Side-chain preferences of a minibinder against a JAB domain-containing protein

A tryptophan on one of the target's helices is the most distinctive residue of the site examined here. The target is a JAB domain-containing protein from Comamonadaceae, and the sequence used may represent a single domain of it. The binder is a 64-residue miniprotein that meets it with two helices and a terminal strand.

Target sequence: MGMIMSAPKLEMRRALWNEIVERLARSGQGKRESGAFLLGTLQPSRKVTAYILYDDISPSAQHSNYVRLLGGDMSKVWAECDRQGVQVVADVHTHPLGPAQSKSDRVNPIVSLNGHIALIVPNFAVGCVRPEDLGLHEFLSQGRWKSSFKVEAANKLRLT

Starting binder sequence: MELTSSEKISLVFSLYNIFRQKLDKIAKKLESINSEIVKEIKKKLNKEIIKILEKELEGEEIII

Backbone model:
């Protein structure tokens, strides 16, 4: 009964989440936004098993106040997906302050498929980041998202 | 009407995800018939779609 009523929207091992947060914080150096593609499987649930930092695929694109990803580097993401037998199932990026989507975030999804999850980590991912600190944003259709914060976000991101 | 770089990248990532979901589902259903042939076709199709999509993104960039 409880499993049916409270299935999460995104799952991953806690050790993986901790590593992702640490890498995001290091990439941003407390002063820049950073991000990652989250790789995994969609069935039986949306489960993250690997990641690729944006800085690792386009290191020359990182500047003091933005990250630039080059289209020619996107094959690196797909090659890794093929190698591991996974796909992009979510993405994550940091904000200087809070976990809400900006207007740009809302209108420029990385993946525009129903159910795609975009996580936003506050405070450049500095410090301890718990699921209740995140914005968990579910893409419904272009311009339409279901956003969850605090307890609702913690219920939707399961760390195992 | 032209897509922005962000819109084009989103479209291409979305197409790859849909392609992978369908390919993996079909391949899984057919593996019991001949797993070696299915594996080889899956590999070839995945390489072909990546090539097409990578070419579509040449010269594009996204700012985060």
């Amino acid at each position: 009964m409880g499993m049916i009523m409270s299935a999460p929207k995104l799952e991953m091992r806690r050790a993986l989440w901790n590593e992702i947060v640490e890498r995001l914080a290091r990439s941003g150096q407390g002063k820049r936004e950073s991000g990652a593609f989250l790789l995994g499987t969609l069935q039986p649930s949306r489960k993250v098993t690997a990641y690729i930092l944006y800085d690792d695929i386009s290191p020359s694109a990182q500047h003091s106040n933005y990250v630039r990803l080059l289209g020619g580097d996107m094959s690196k993401v797909w090659a890794e997906c093929d190698r591991q037998g996974v796909q992009v199932v979510a993405d994550v990026h940091t904000h200087p302050l809070g976990p809400a989507q900006s207007k740009s975030d809302r209108v420029n999804p990385i993946v525009s498929l129903n159910g795609h999850i975009a996580l936003i980590v506050p405070n450049f991912a500095v410090g301890c980041v718990r699921p209740e600190d995140l914005g968990l944003h579910e893409f419904l259709s272009q311009g339409r998202w279901k956003s969850s914060f605090k307890v609702e976000a913690a219920n939707k991101l399961r760390l195992t | 009407m032209e897509l922005t770089s962000s819109e084009k990248i989103s479209l291409v990532f979305s197409l790859y995800n849909i392609f992978r979901q369908k390919l993996d589902k079909i391949a899984k259903k057919l593996e019991s018939i001949n797993s070696e042939i299915v594996k080889e076709i899956k590999k070839k199709l995945n390489k072909e779609i990546i090539k097409i999509l990578e070419k579509e993104l040449e010269g594009e960039e996204i700012i985060i």

All structures and binding outcomes described here are computational predictions, with no measurement behind them.

In the starting model, both binder helices gather around that tryptophan, target Trp78. The first helix also reaches the target loop running from Asn108 to Leu113, while the binder's strand pairs with the target's backbone at Val67 and Leu69. Every mutation is made in the binder, and each mutant is compared with the reference, meaning the best design up to that point.

The p.Ser6Ala mutant shows no appreciable change in predicted binding. Ser6, early in the first helix, lies against target Asn108 and forms a hydrogen bond with it. Alanine keeps the contact but has no hydroxyl for the bond, which therefore seems to contribute little. The starting design remains the reference.

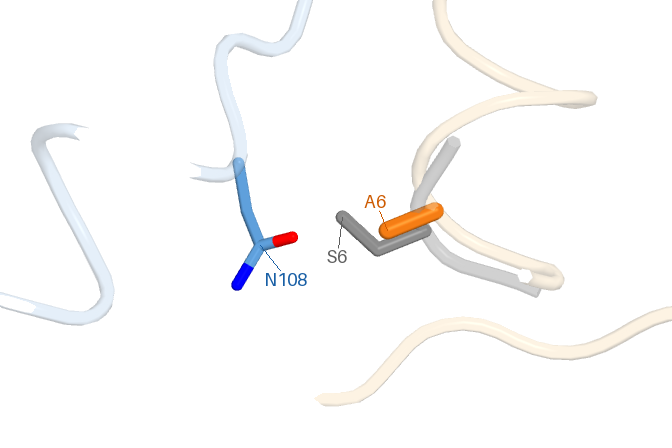
Binder mutation p.Ser6Ala beside target Asn108, with the old side chain in gray, the new one in orange and the target in blue. Throughout, dashed lines are the polar contacts of just the one model drawn; the text counts only contacts that most of the models share.

With p.Phe13Trp, the modelled interface deteriorates. Phe13 projects from the first helix into a hydrophobic pocket formed by target Phe37, Met74, Trp78, Val88 and Val111. Tryptophan retains these partners and adds Val77 and Ile110, but binder Asn17 loses its hydrogen bonds to target Gln87 and Val88. The larger ring may be accommodated only at the expense of the fit one turn along the helix, and the mutation is discarded.

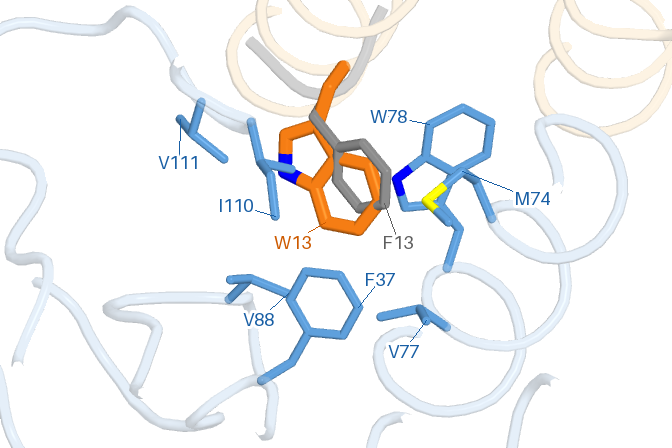
The p.Phe13Trp mutation among target Phe37, Met74, Val77, Trp78, Val88, Ile110 and Val111.

A predicted loss follows from p.Tyr16Trp. Both the original tyrosine and the new tryptophan rest against target Trp78 from the first helix, so the contacts do not account for the difference. The bulkier ring finds no additional partner, and Tyr16 is retained.

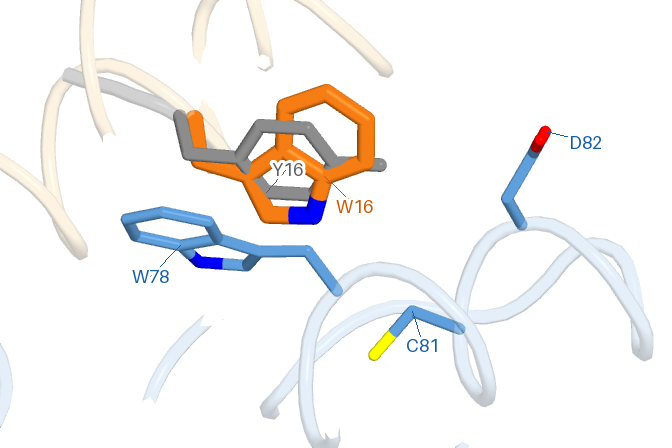
The p.Tyr16Trp mutation near target Trp78, Cys81 and Asp82.

For p.Leu53Glu, the predicted effect is strongly negative. Leu53 lies in the second helix, where it covers part of target Trp78. With glutamate in its place, the complex cannot be modelled reliably, so no new contacts can be described. A plausible cause is the cost of removing a carboxylate from water to set it against an aromatic surface. Leucine stays.

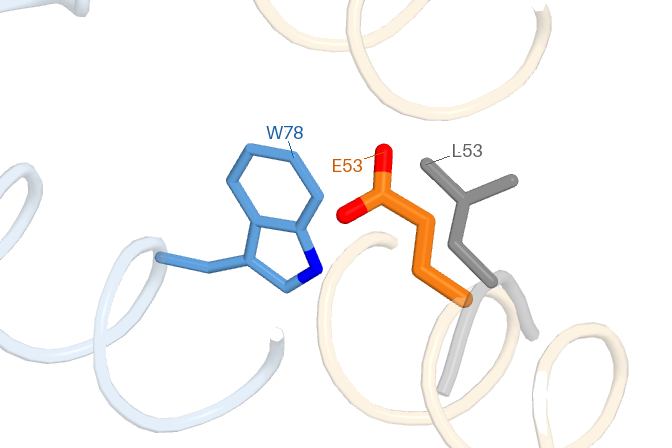
The p.Leu53Glu mutation shown with target Trp78.

The p.Gln21Phe mutation is neutral in the prediction. Gln21, further along the first helix, touches Leu42 in a target loop, and phenylalanine extends this contact to Gln43. The extra hydrophobic surface brings no evident advantage here, and the reference is unchanged.

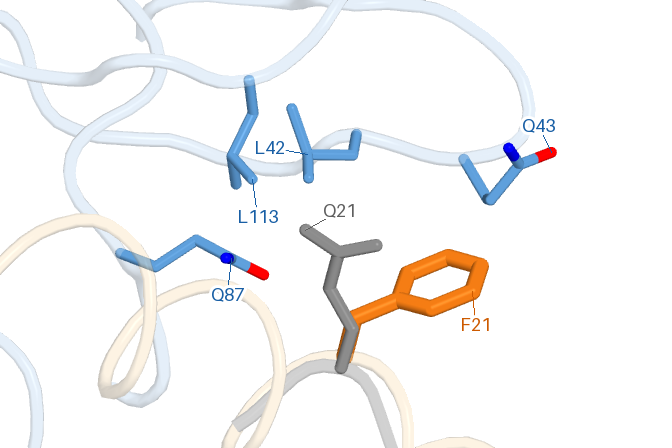
The p.Gln21Phe mutation with target Leu42, Gln43, Gln87 and Leu113.

Introducing p.Phe13Tyr produces a predicted loss. Tyrosine occupies much the same pocket as phenylalanine, gaining target Ile110 and losing Val88, but its hydroxyl forms no hydrogen bond with the target. Tyrosine and tryptophan are both larger than phenylalanine and both carry a polar group, which suggests that the pocket suits a smaller, wholly nonpolar ring. Phe13 is kept.

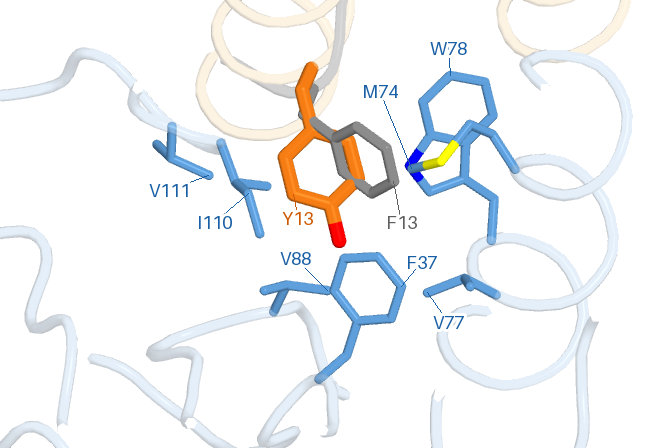
The p.Phe13Tyr mutation surrounded by target Phe37, Met74, Trp78, Val88, Ile110 and Val111.

The modelled interface improves with p.Asn17Ile. Asn17, in the first helix, forms a hydrogen bond to the backbone of target Val88 and another, through its own backbone, to Gln87. Isoleucine gives up the former, preserves the latter and settles against target Val111 and Leu113. Elsewhere, binder Ser10 gains a hydrogen bond to the backbone of target Ile110. Covering the hydrophobic side chains of this loop appears to be worth more than the lost polar bond, and this mutant becomes the reference.

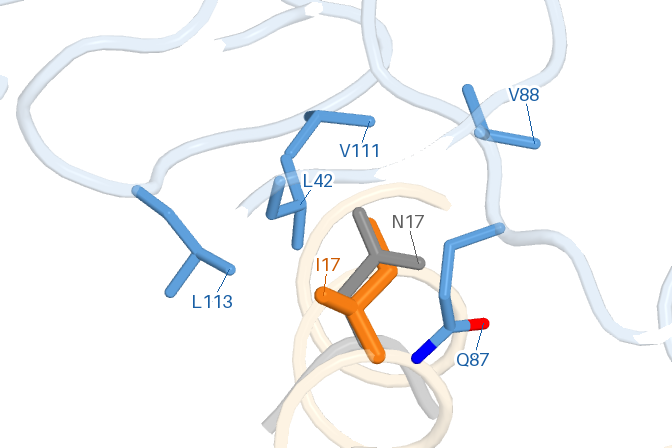
The p.Asn17Ile mutation with target Leu42, Gln87, Val88, Val111 and Leu113.

On this background, p.Glu61Ala leaves predicted binding essentially as it was. Glu61, in the binder's strand, forms a salt bridge with target Arg68. Alanine cannot do so, although it still touches Arg68 and also meets Leu70. The charge pair seems dispensable, perhaps because the strand is held largely by its backbone hydrogen bonds. The mutation is not adopted.

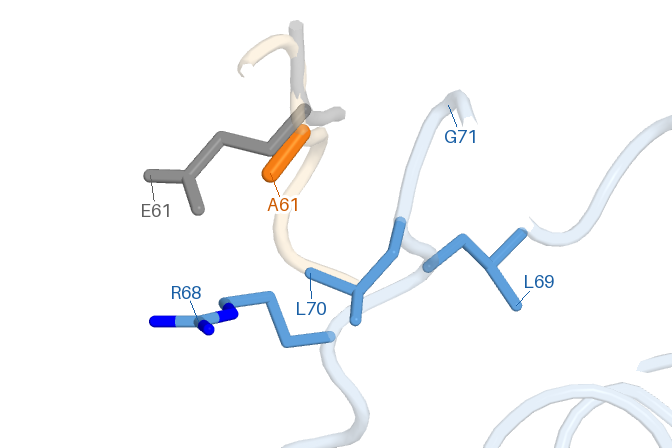
The p.Glu61Ala mutation alongside target Arg68, Leu69, Leu70 and Gly71.

The predicted effect of p.Arg20Lys is negative. From the first helix, Arg20 donates a hydrogen bond to the backbone of target Val86 and lies against Gln87. Lysine keeps only the Gln87 contact, and binder Phe13 also loses touch with target Val111. Since both residues are positively charged, the difference probably lies in the reach and hydrogen-bonding geometry of the guanidinium group. Arg20 remains in place.

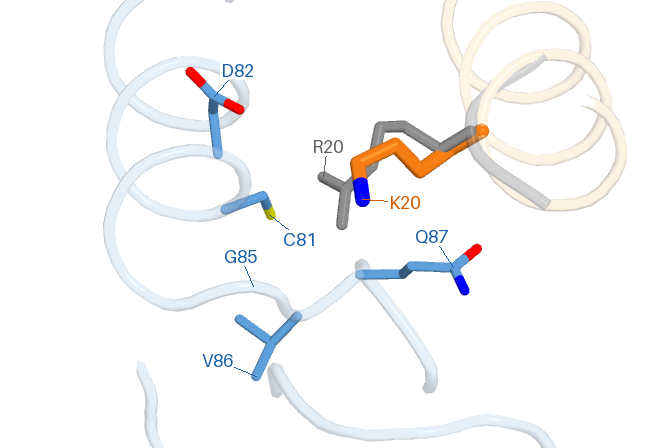
The p.Arg20Lys mutation near target Asp82, Gly85, Val86 and Gln87.

The p.Ser14Asn mutant gives a predicted gain. Ser14, in the first helix, forms hydrogen bonds with both the backbone and the side chain of target Ser112 and touches Leu113. Asparagine maintains all of these while fitting more closely against Ser112. Binder Ser10 loses its bond to the Ser112 backbone, but Ile9, Phe13 and Glu54 pick up contacts with target Gly71, Ile110 and Gly72, respectively. The slightly longer polar side chain may fill the space better without sacrificing its own bonds. The reference now carries p.Asn17Ile + p.Ser14Asn.

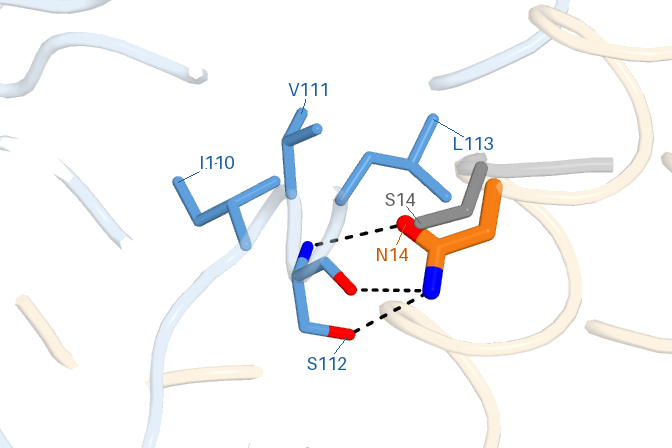
The p.Ser14Asn mutation beside target Ile110, Val111, Ser112 and Leu113.

For p.Glu54Lys, the predicted effect is positive. Glu54, in the second helix, rests on target Gly72 and Ser75 and forms a hydrogen bond with the serine. Lysine touches the same residues without that bond and makes no salt bridge to the target, so the contacts leave the gain unexplained. Removing a negative charge or adding a positive one may help at longer range. The mutation joins the reference.

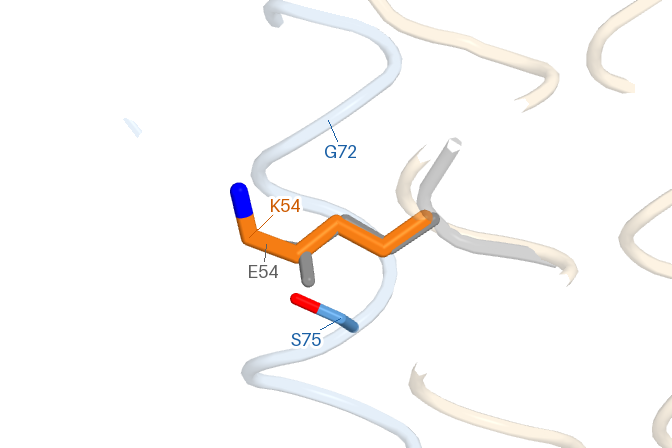
The p.Glu54Lys mutation facing target Gly72 and Ser75.

A large predicted loss accompanies p.Ile50Lys. Ile50, one turn earlier in the same helix, lies across target Ser75 and Trp78. Lysine still touches Trp78 and forms a salt bridge with Asp82, as binder Arg20 now does too, but it leaves Ser75. Binder Ser10 also loses its hydrogen bond to target Ser112. The new charge pairs apparently cannot compensate for the loss of a compact hydrophobic group beside the tryptophan, and the mutant is set aside.

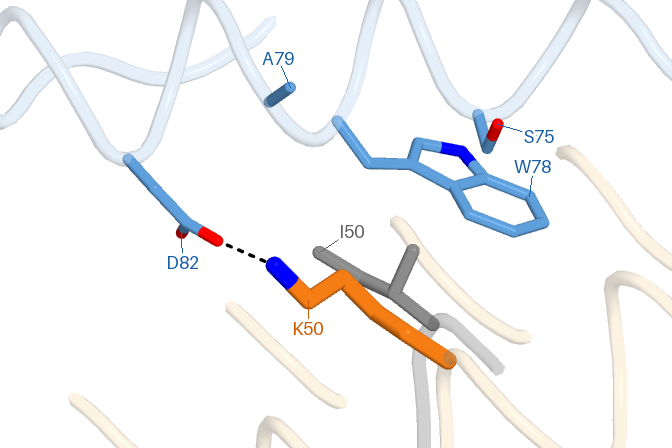
The p.Ile50Lys mutation with target Ser75, Trp78, Ala79 and Asp82.

Predicted binding holds steady with p.Lys54Arg. Arginine lies on target Gly72 and Ser75 just as lysine does. Their equivalence, together with the poorer result for glutamate, suggests that charge matters more here than the shape of the end group. Lys54 stays in the reference.

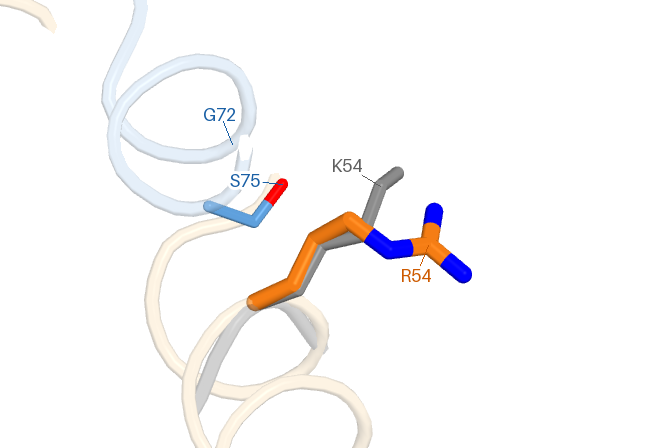
The p.Lys54Arg mutation next to target Gly72 and Ser75.

The p.Glu61Thr mutation brings neither a predicted gain nor a loss. Threonine stays in contact with target Arg68 but gives up the salt bridge and the contact with Leu70 that glutamate makes in the current reference. As with alanine, the strand seems to tolerate an uncharged residue at this position. The reference keeps Glu61.

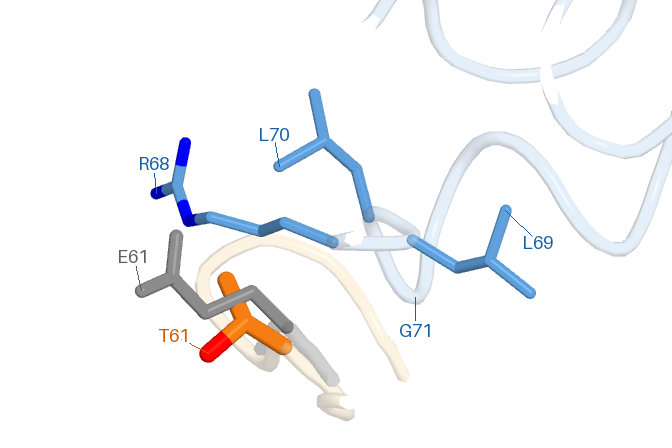
The p.Glu61Thr mutation alongside target Arg68, Leu69, Leu70 and Gly71.

With p.Leu57His, the modelled interface deteriorates sharply. Leu57, late in the second helix, sits against target Gly71 and Met74. Histidine forms a hydrogen bond to the Gly71 backbone but no longer touches Met74, and binder Ile9, Ile50 and Lys54 lose their contacts with target Gly71, Ser75 and Gly72, respectively. A flat, polar ring probably disturbs the close approach to this target helix that leucine allows. The mutation is rejected.

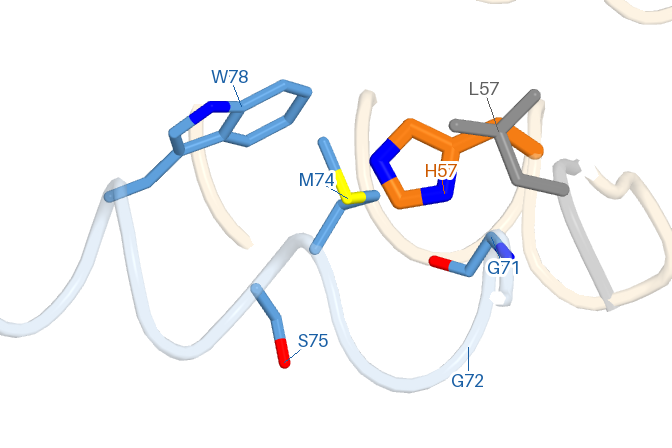
The p.Leu57His mutation with target Gly71, Gly72, Met74, Ser75 and Trp78.

The outcome of p.Asn46Glu is a predicted loss. Asn46, in the second helix, touches target Asp82 and forms a hydrogen bond with it. Glutamate replaces that bond with a close approach of like charges. Binder Tyr16 and Arg20 form new polar interactions with Asp82, but these appear insufficient to offset the repulsion, and Asn46 is retained.

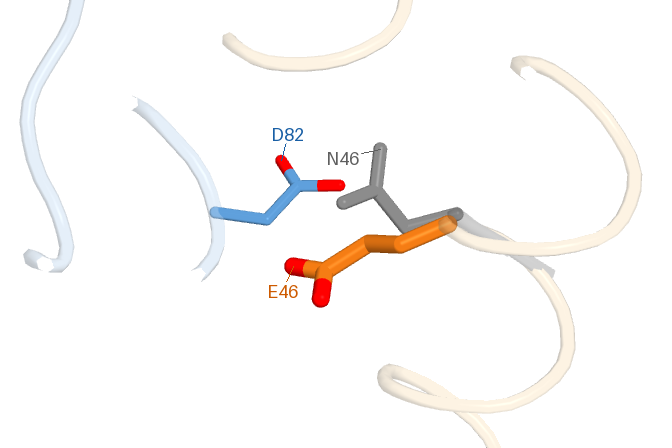
The p.Asn46Glu mutation opposite target Asp82.

The p.Val12Ile mutant is on a par with the reference in the prediction. Valine and isoleucine both contact target Trp78 from the first helix, and the added carbon reaches no new target residue. Either branched hydrophobic side chain seems adequate, and the mutation is not carried forward.

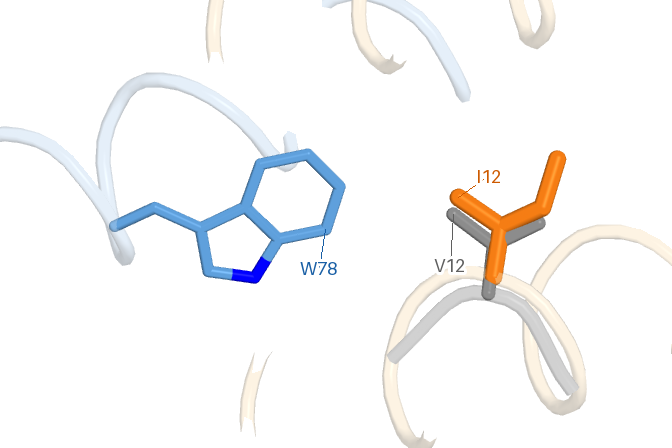
The p.Val12Ile mutation against target Trp78.

The best design overall is therefore p.Ser14Asn + p.Asn17Ile + p.Glu54Lys. It shows a large predicted gain over the starting binder, and its interface is modelled with confidence.

Final binder sequence: MELTSSEKISLVFNLYIIFRQKLDKIAKKLESINSEIVKEIKKKLNKEIIKILKKELEGEEIII

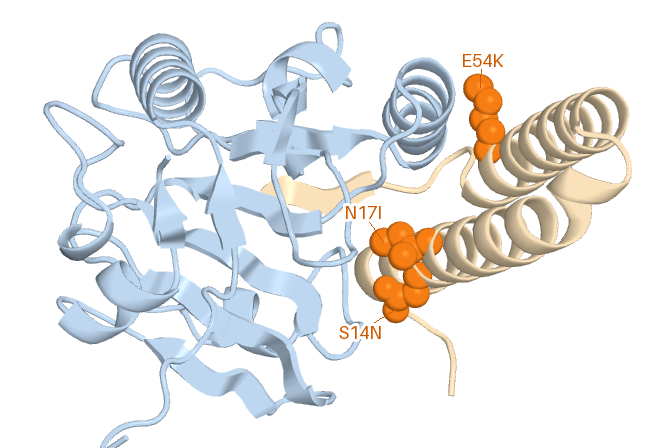
The whole final complex, with the target in pale blue, the binder in pale orange and the side chains that differ from the start as orange spheres.

Taken together, the predictions favor a hydrophobic core built around target Trp78 and Met74. On the binder, this means phenylalanine in the pocket at position 13, aliphatic residues at 50, 53 and 57, tyrosine at 16 and either valine or isoleucine at 12. Isoleucine at 17 extends the core onto target Val111 and Leu113. Around it, the preferred polar residues are asparagine at 14 for target Ser112, arginine at 20 for the Val86 backbone, asparagine at 46 for Asp82, and lysine or arginine at 54, over Gly72 and Ser75. The terminal strand pairs with the target through its backbone in the models, although that pairing is not itself tested, and binder positions 6, 21 and 61 tolerate the substitutions tried.

The predictions disfavor larger rings at binder positions 13 and 16, lysine at 20 and a negative charge facing target Asp82. Above all, they disfavor charged or polar replacements at 50, 53 and 57, where even a new salt bridge or hydrogen bond does not make up for the lost hydrophobic side chain.